The target, a ParB-like protein from Bradyrhizobium diazoefficiens: MAQIGTFTRAEDGSYTGTIKTLLLNIKVRFLPTEPSDNEKAPDLRVMAGNVEIGAAWQRTSKENTVYHSVKLDDPSFPAPIYANLVAVDDGYALVWSR

The starting antibody Fv: VH: EVKLHQSGAELVNPGASVKISCKAPGYSIKGAWIEWVKQRPGHGLEWIGEIEGGTGNTNYNEKFKDKATFTADTSSNTAYMQLSSLTSDDSAVYYCAKDWFGYWGQGTTVTVSS VL: DIELTQSPSSMYASLGERVTITCKASQDVSEFFNWFQQKPGKSPKTLIYHISKLKDGVPSRFSGSGSGQDYSLIISSLEFEDMGIYYCLQEGQYYSTFGGGTKLELK

Predicted structure:
């Protein structure tokens, strides 16, 4: 597992920060989606500038903590990137695992 | 509410440097983008650049890349802008802002004596 | 580089008047387009973010709209406290740009 991003949460429910990997070093925003009757619809859009690069779904862990399951998928990626957006002591971390 | 506190006014000689601080008490700057903005008397707002407090990543307006240097200290939760080789054109109010201009500091007036 | 041309550069308006300030970008910009108000001797204050979202504590008489290259700030019924200078901003991945400002004065 590796932390690939550092984020803060804004009052409107969005998250802002950076994704940094060997090949990525980008400003990223997680933006709340419009409410939907479809329970499978994502809760957040993932934006890099004006390019939508993914989506996120709110989940609850076994320890009863809230996090987001994140899928990043862009034609420039060799494969989708799956990660979790989780609370940490001084903000939020995007944590990648295989 | 996020509150940004900037360091006080500076009166400096031409050719000197000044370092302006921007502190966000109670809020981590890790993951936060801190923006820096210049406003000369009687002029509009001019974007200088930005720094992400956790990684130290920066983006500079090309006009200012040889003038301004950004740093951040996560232990003190403070971002800094250093202005070097000051001239009268650098006399201005300088603002910091957080979360892509969602919250603004009170401004720091820099006056370069002639 | 993206340029923002803000119009008008200054204007006079009467209390209760509908005021429209426009901002035209030199190319299409993203949804990260904001409006600010600045009173004399004060910091800028965010009014509108993400084109049309009202910042908390901003009166509902303010609204924003636009897409592509054309963006507007509207004050539905001008109040005395609305006097000041208004700026638009586009936020890019690597570079942000302010408009030139619009000074709004009481007629």
């Amino acid at each position: 597992m590796a932390q690939i991003g550092t984020f803060t949460r804004a009052e409107d429910g969005s998250y802002t920060g950076t994704i940094k990997t060997l090949l990525l070093n980008i400003k990223v925003r997680f933006l709340p989606t419009e409410p939907s009757d479809n329970e499978k619809a994502p809760d957040l859009r993932v934006m890099a500038g004006n390019v939508e690069i993914g989506a996120a779904w709110q989940r609850t862990s076994k320890e009863n903590t809230v996090y987001h399951s994140v899928k990043l998928d862009d034609p420039s990626f060799p494969a989708p990137i799956y990660a979790n957006l989780v609370a940490v002591d001084d903000g939020y971390a995007l944590v990648w695992s295989r | 509410e996020v509150k940004l506190h900037q360091s006080g006014a500076e009166l400096v000689n031409p050719g000197a440097s000044v370092k302006i601080s921007c502190k966000a008490p109670g809020y981590s700057i890790k993951g936060a983008w801190i923006e820096w903005v210049k406003q000369r008397p009687g002029h509009g707002l001019e974007w200088i650049g930005e720094i992400e407090g956790g990684t130290g990543n920066t983006n500079y307006n090309e006009k200012f890349k040889d003038k301004a240097t950004f740093t951040a200290d996560t232990s003190s939760n403070t971002a800094y802008m250093q202005l070097s080789s000051l001239t009268s054109d650098d006399s201005a109010v300088y603002y910091c802002a957080k979360d892509w201009f969602g919250y603004w500091g009170q401004g720091t007036t820099v006056t370069v004596s002639s | 580089d993206i340029e923002l041309t803000q119009s008008p550069s200054s204007m006079y308006a009467s209390l209760g008047e509908r005021v429209t300030i426009t901002c035209k970008a030199s190319q299409d910009v993203s949804e990260f387009f904001n409006w600010f108000q600045q009173k004399p001797g004060k910091s800028p204050k965010t009014l509108i973010y993400h084109i049309s979202k009202l910042k908390d504590g901003v009166p509902s008489r303010f609204s924003g709209s636009g897409s592509g290259q054309d963006y507007s700030l509207i004050i539905s019924s001008l109040e005395f406290e609305d006097m000041g200078i208004y700026y638009c901003l586009q936020e890019g991945q690597y570079y942000s740009t302010f408009g030139g400002g619009t000074k709004l004065e009481l007629k």

The site lay mostly on the target's strands, with loops at its edges. In the center, heavy W33 and W100 rested against the stretch from target T16 to R29, while heavy E50 and light E91 formed salt bridges with target K27 and R29. Heavy S28 and K30 met target D90 on one flank, and light F32 covered target L31 and M47 on the other.

Nothing here was measured: every structure and every effect on binding is a prediction. Each round mutated the best design so far, called the template. Residues are numbered sequentially along each chain, and those marked heavy or light belong to the antibody.

## Round 1: heavy G31->N

Heavy G31->N greatly reduced predicted binding. The glycine, in CDR-H1, had only grazed target T6, F7, T8, T16 and G17. With asparagine there, the complex could not be modelled reliably, so its contacts are unknown. A polar amide may be costly to bury on this surface. The starting design remained the template.

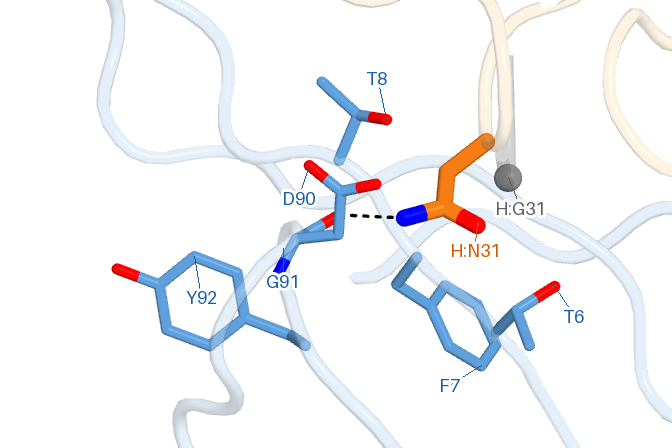
Heavy G31->N near target T6, F7, D90 and Y92, with the old side chain in gray, the new one in orange and target residues in blue. These views use one predicted model apiece and draw its polar contacts as dashes; some don't hold up in repeat predictions, and the text doesn't count them.

## Round 2: heavy N57->L/Y103->F

With heavy N57->L/Y103->F, the antibody was predicted to bind far worse. Heavy N57 had hydrogen-bonded to target N25, and heavy Y103 to target E11. Neither new side chain can make such a bond, and no trustworthy pose emerged. The loss cannot be assigned to either mutation alone, and both were dropped.

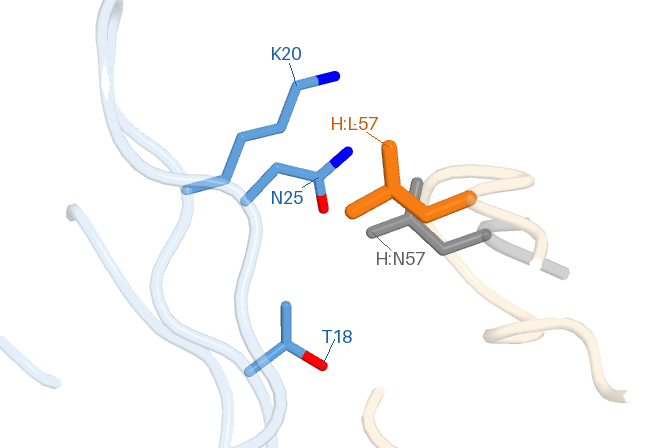
Heavy N57->L beside target T18, K20 and N25.

## Round 3: heavy G31->F

Heavy G31->F improved predicted binding. Where glycine had hardly reached the target, the phenyl ring settled against target T6, F7, V88, D90, G91 and Y92. Set beside the asparagine result, this suggests a partly hydrophobic patch that rewards a large nonpolar group.

Heavy E52 also gained a salt bridge with target K20 and heavy D99 a hydrogen bond to target T8, while heavy N57 lost its bond to target N25. This design became the template.

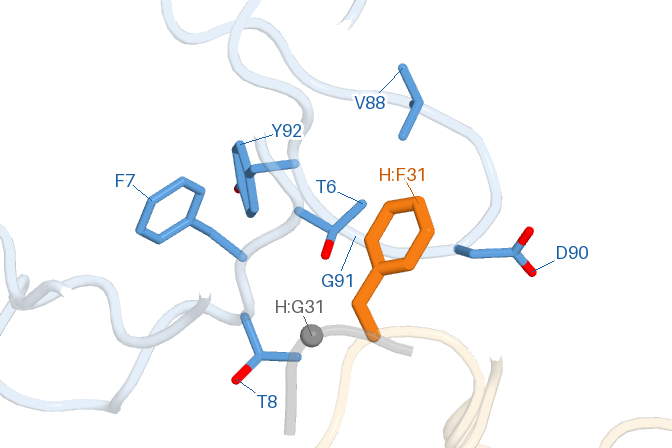
Heavy G31->F among target T6, F7, V88, D90, G91 and Y92.

## Round 4: heavy N57->R/light D56->N

The pair heavy N57->R/light D56->N was predicted to bind better. Heavy N57, in CDR-H2, had been left just brushing target K20, and the longer arginine restored the hydrogen bond to target N25. Light D56 had no stable contact, whereas asparagine lay against target D12, plausibly because a neutral amide is more welcome beside an acid.

Light S30 gained a backbone hydrogen bond with target N50, and light E31 lost its salt bridge with target R45. The mutations' separate contributions are unknown, and both entered the template.

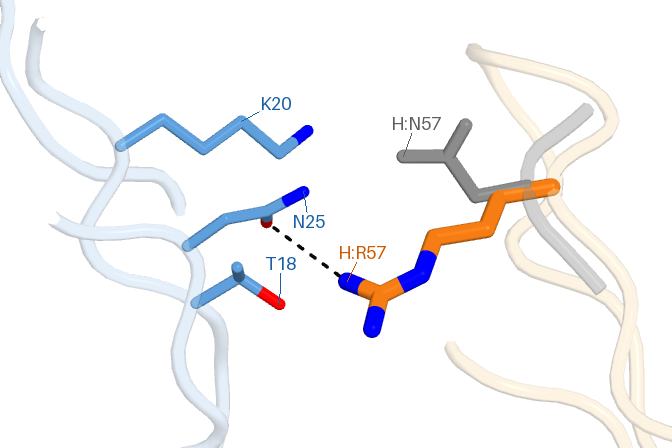
Heavy N57->R with target T18, K20 and N25.

## Round 5: heavy T55->I

Predicted binding fell sharply with heavy T55->I. Threonine and isoleucine alike made only glancing contact with target K20, and the one loss elsewhere was between heavy F31 and target F7. The contacts do not explain so large an effect. The threonine was kept.

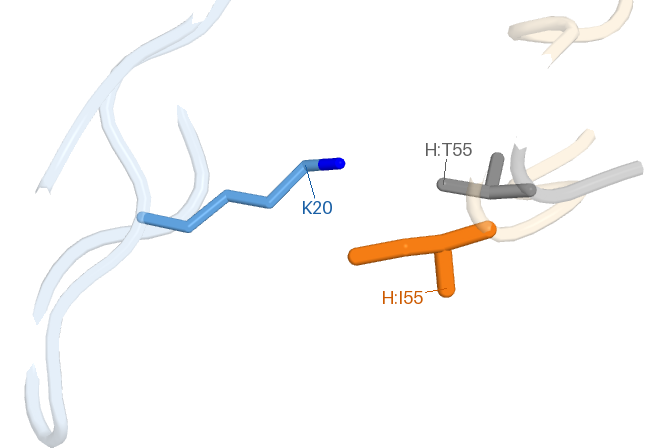
Heavy T55->I next to target K20.

## Round 6: heavy F101->Y

Heavy F101->Y left the antibody predicted to bind much worse. The CDR-H3 phenylalanine had no lasting contact with the target, and tyrosine only skimmed target A10, T16 and R29. However, the pose moved, and heavy S28 and K30 lost their bonds to target D90. Accommodating the extra hydroxyl may have displaced the antibody, at a cost that new polar contacts elsewhere did not repay. The template stood.

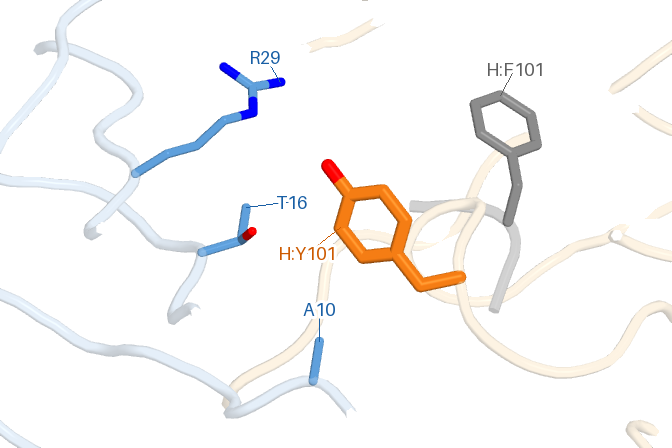
Heavy F101->Y near target A10, T16 and R29, with the old binder superimposed on the new pose.

## Round 7: heavy W100->R

A large reduction in predicted binding followed heavy W100->R. The CDR-H3 tryptophan had spread across target T16, G17, K27, V28 and R29. Arginine still lay along target T16, K27 and R29, but it covered less and brought its positive charge close to R29. Light G92 also lost its backbone hydrogen bond to target K27. Poorer packing and repulsion probably both contributed, and the mutation was discarded.

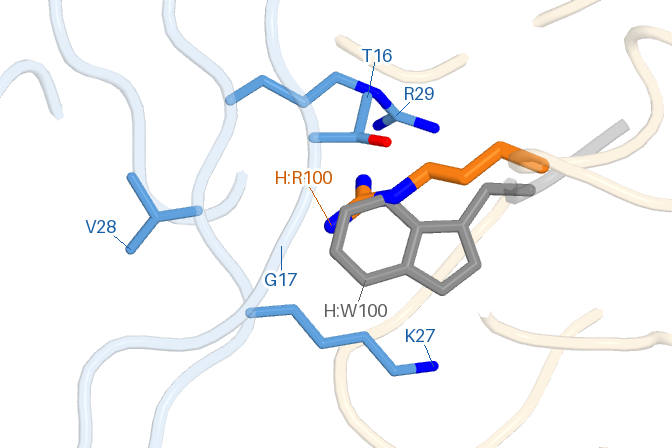
Heavy W100->R over target T16, G17, K27, V28 and R29.

## Round 8: heavy W33->Y

For heavy W33->Y, predicted binding was greatly reduced. The CDR-H1 tryptophan had hydrogen-bonded to target T18 and leaned on target K27, and the tyrosine variant yielded no dependable model. Tyrosine is also aromatic and can donate a hydrogen bond, but its smaller ring and differently placed donor apparently could not stand in for the indole. The template was unchanged.

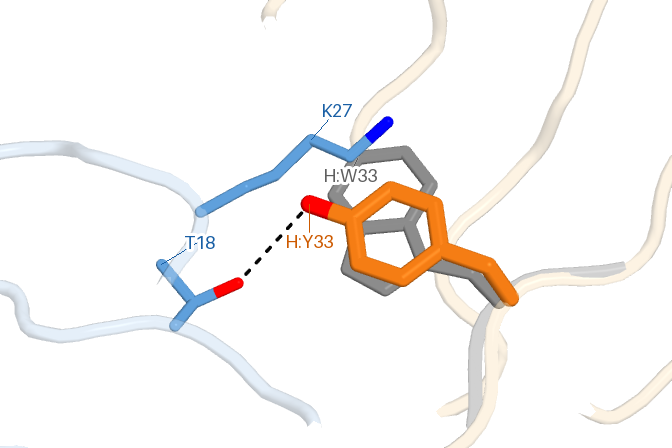
Heavy W33->Y beside target T18 and K27.

## Round 9: light G92->A

Light G92->A was predicted to bind worse. The CDR-L3 glycine had made a backbone hydrogen bond to target K27, which alanine reduced to a faint contact. The backbone bond between light S30 and target N50 went too. Glycine may allow a loop shape or close approach that even a methyl group hinders. It stayed in the template.

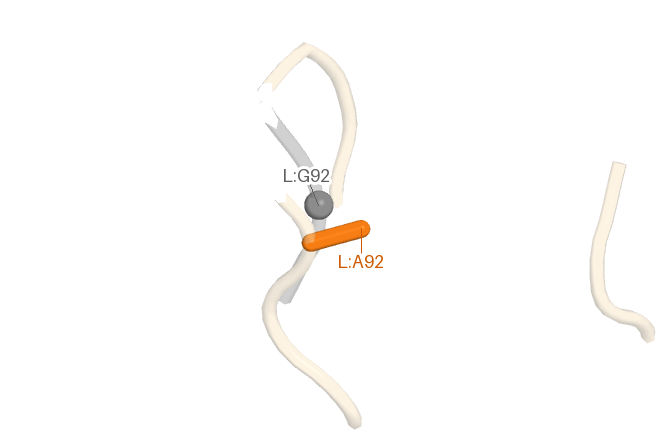
Heavy-chain mutations aside, this view shows light G92->A, with no target residue near enough to draw.

## Round 10: heavy W100->Q

Heavy W100->Q reduced predicted binding. Glutamine kept contact with target T16 and R29 but gave up G17, K27 and V28, and the light G92 bond to target K27 disappeared. The penalty was milder than with arginine. Together, the variants suggest that losing the broad ring is costly and that a positive charge adds to the cost. Tryptophan was retained.

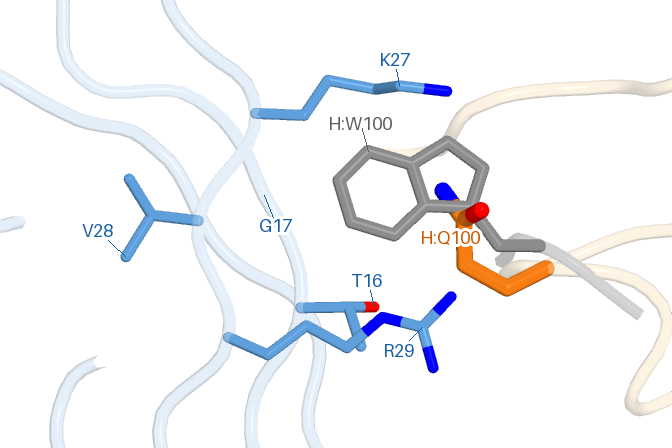
Heavy W100->Q over target T16, G17, K27, V28 and R29.

## Round 11: heavy T55->I/F101->Y

Combining heavy T55->I/F101->Y greatly reduced predicted binding. Both positions now engaged the target more than in the template: isoleucine sat against target T18 and K20, and tyrosine hydrogen-bonded to target R29. Yet the pose moved and heavy S28 and K30 lost their hold on target D90, as with heavy F101->Y alone. Better local contacts did not rescue the design, and neither mutation was kept.

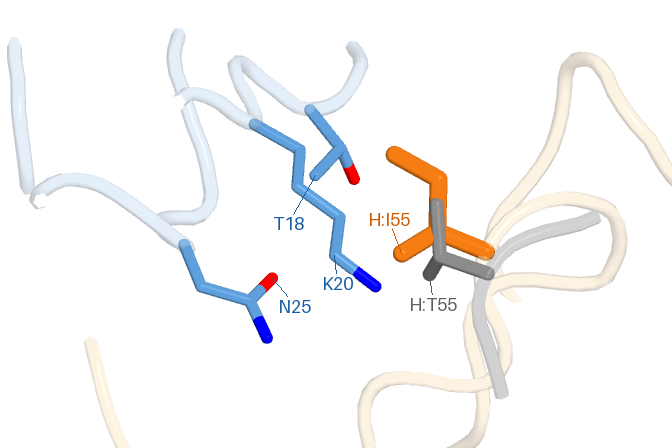
Heavy T55->I near target T18, K20 and N25, with the old binder superimposed on the new pose.

## Round 12: heavy D99->T

The heavy D99->T variant was predicted to bind far worse. The CDR-H3 aspartate had rested against target T8 and hydrogen-bonded to it, while threonine only brushed target T8 and T16. Heavy S28 and K30 also lost their bonds to target D90. The carboxylate may help seat this whole side of the interface. The template kept it.

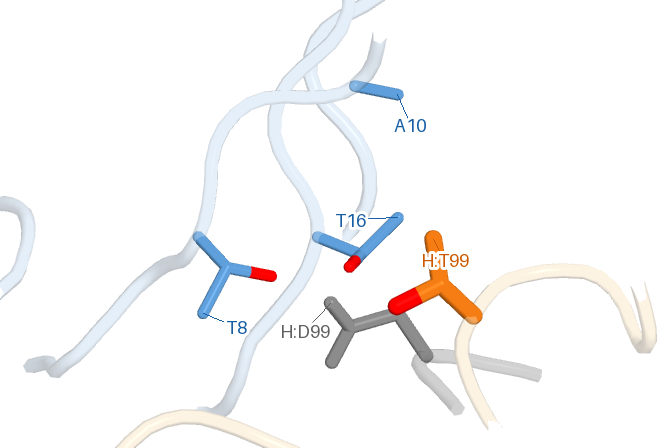
Heavy D99->T with target T8, A10 and T16.

## Round 13: heavy R57->E

Heavy R57->E improved predicted binding. Glutamate preserved the arginine's hydrogen bond to target N25 and added a salt bridge with target K20. Both long polar side chains could therefore reach N25, but only the acid complemented the neighboring lysine, the likely source of the gain. Farther off, light Y49 came against target L31 and light K53 bonded to the backbone of target P32. This became the template.

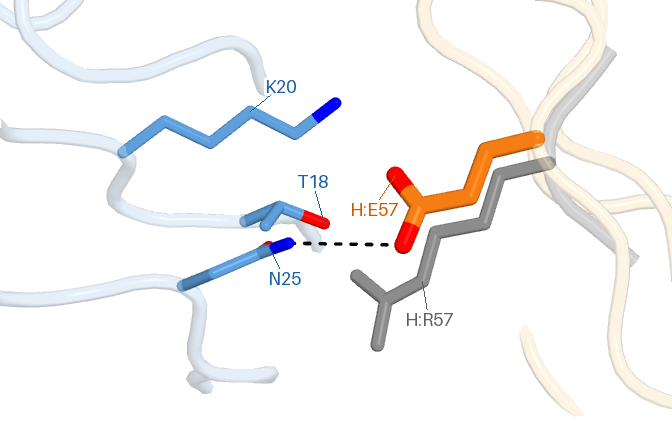
Heavy R57->E beside target T18, K20 and N25.

## Round 14: heavy W33->A

Predicted binding dropped steeply with heavy W33->A. Alanine removed the ring that hydrogen-bonded to target T18, and no reliable pose was found. Since tyrosine had fared similarly, the position seems to need the particular shape and donor of tryptophan. The mutation was set aside.

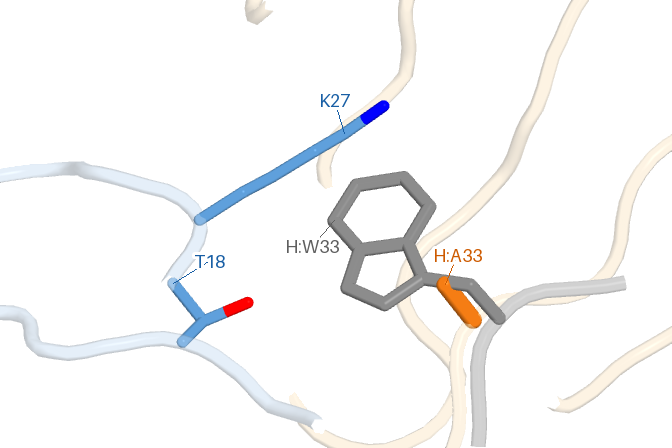
Heavy W33->A beside target T18 and K27.

## Round 15: heavy A32->Y/light F32->N

With heavy A32->Y/light F32->N, predicted binding was much reduced. The heavy-chain tyrosine made fuller contact with target T8 than alanine had. Light F32, however, had covered target R29, M47, A48 and G49, and asparagine only skimmed R29, G49 and N50. Heavy S28 and K30 also lost their bonds to target D90. Lost aromatic packing, crowding in CDR-H1 or both could be responsible. Neither mutation was carried forward.

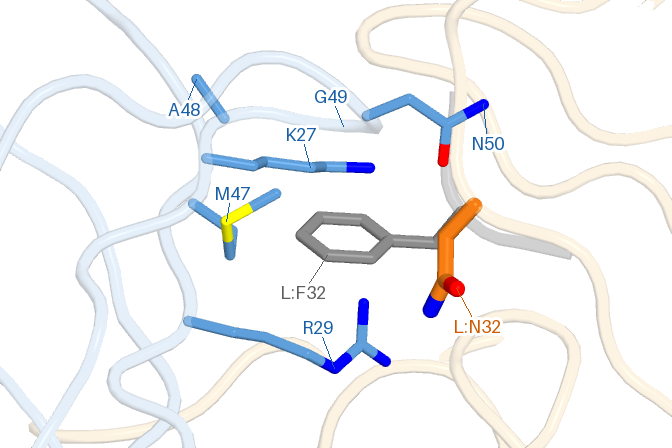
Light F32->N near target R29, M47, A48, G49 and N50.

## Round 16: heavy S28->A

Heavy S28->A was predicted to bind worse. Alanine still touched target D90 but lacked the hydroxyl that had hydrogen-bonded to it. No other contact changed, which points to that bond as useful in its own right. Serine stayed.

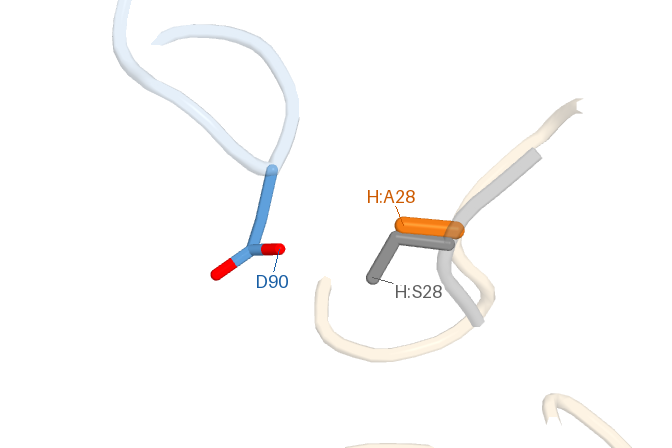
Heavy S28->A next to target D90.

## Round 17: heavy D99->L

Heavy D99->L greatly reduced predicted binding. Leucine lost the aspartate's hydrogen bond to target T8 and found no stable contact of its own. Heavy W100 traded target G17 and K27 for S14 and L31, and heavy S28 lost its bond to target D90. As with threonine, removing the carboxylate seemed to unsettle contacts well beyond this position. The mutation was not kept.

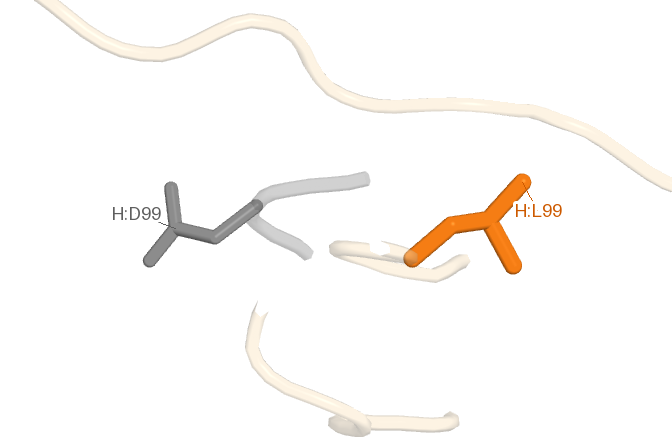
Heavy D99->L, with the old binder superimposed on the new pose and no target residue near enough to draw.

## The best design

The best design was the template from round 13, which differed from the start by heavy G31->F/heavy N57->E/light D56->N. It was predicted to bind far better than the starting antibody, with a confidently modelled interface.

Its sequence: VH: EVKLHQSGAELVNPGASVKISCKAPGYSIKFAWIEWVKQRPGHGLEWIGEIEGGTGETNYNEKFKDKATFTADTSSNTAYMQLSSLTSDDSAVYYCAKDWFGYWGQGTTVTVSS VL: DIELTQSPSSMYASLGERVTITCKASQDVSEFFNWFQQKPGKSPKTLIYHISKLKNGVPSRFSGSGSGQDYSLIISSLEFEDMGIYYCLQEGQYYSTFGGGTKLELK

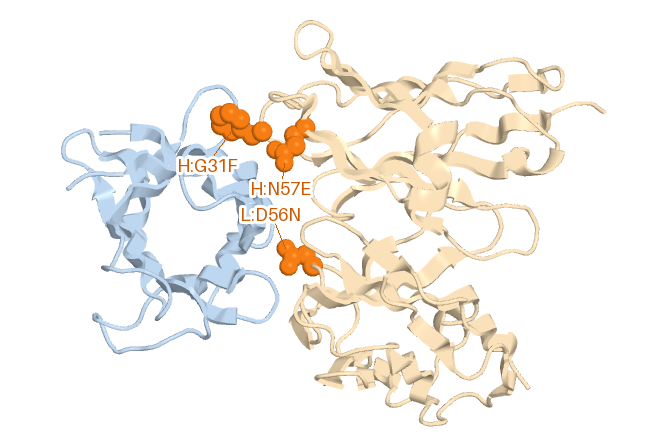
The whole final complex, with the target in pale blue, the antibody in pale orange and the side chains that differ from the start as orange spheres.

## What this target wants

The predictions favor aromatic rings on the target's strands: phenylalanine at heavy 31 for the patch around target F7, V88 and Y92, tryptophan at heavy 33 for target T18, and tryptophan at heavy 100 across target T16, K27 and R29. Light F32 probably serves a similar role near target M47, though it was never changed alone.

They also favor acids facing the target's basic residues. Heavy E57 had the direct evidence, joining heavy E52 at target K20, while heavy E50 and light E91 paired with target K27 and R29 but went untested. Heavy D99 at target T8, heavy S28 at target D90 and the light G92 backbone at target K27 supplied hydrogen bonds worth preserving. Neutral light N56 beside target D12 is plausible, but its effect was not isolated.

The predictions argue against shrinking either tryptophan, placing a positive charge beside target R29, putting asparagine at heavy 31, or introducing heavy I55 or Y101. They also warn against trading the grip on target D90 for new contacts elsewhere, since every design that loosened it was predicted to bind worse.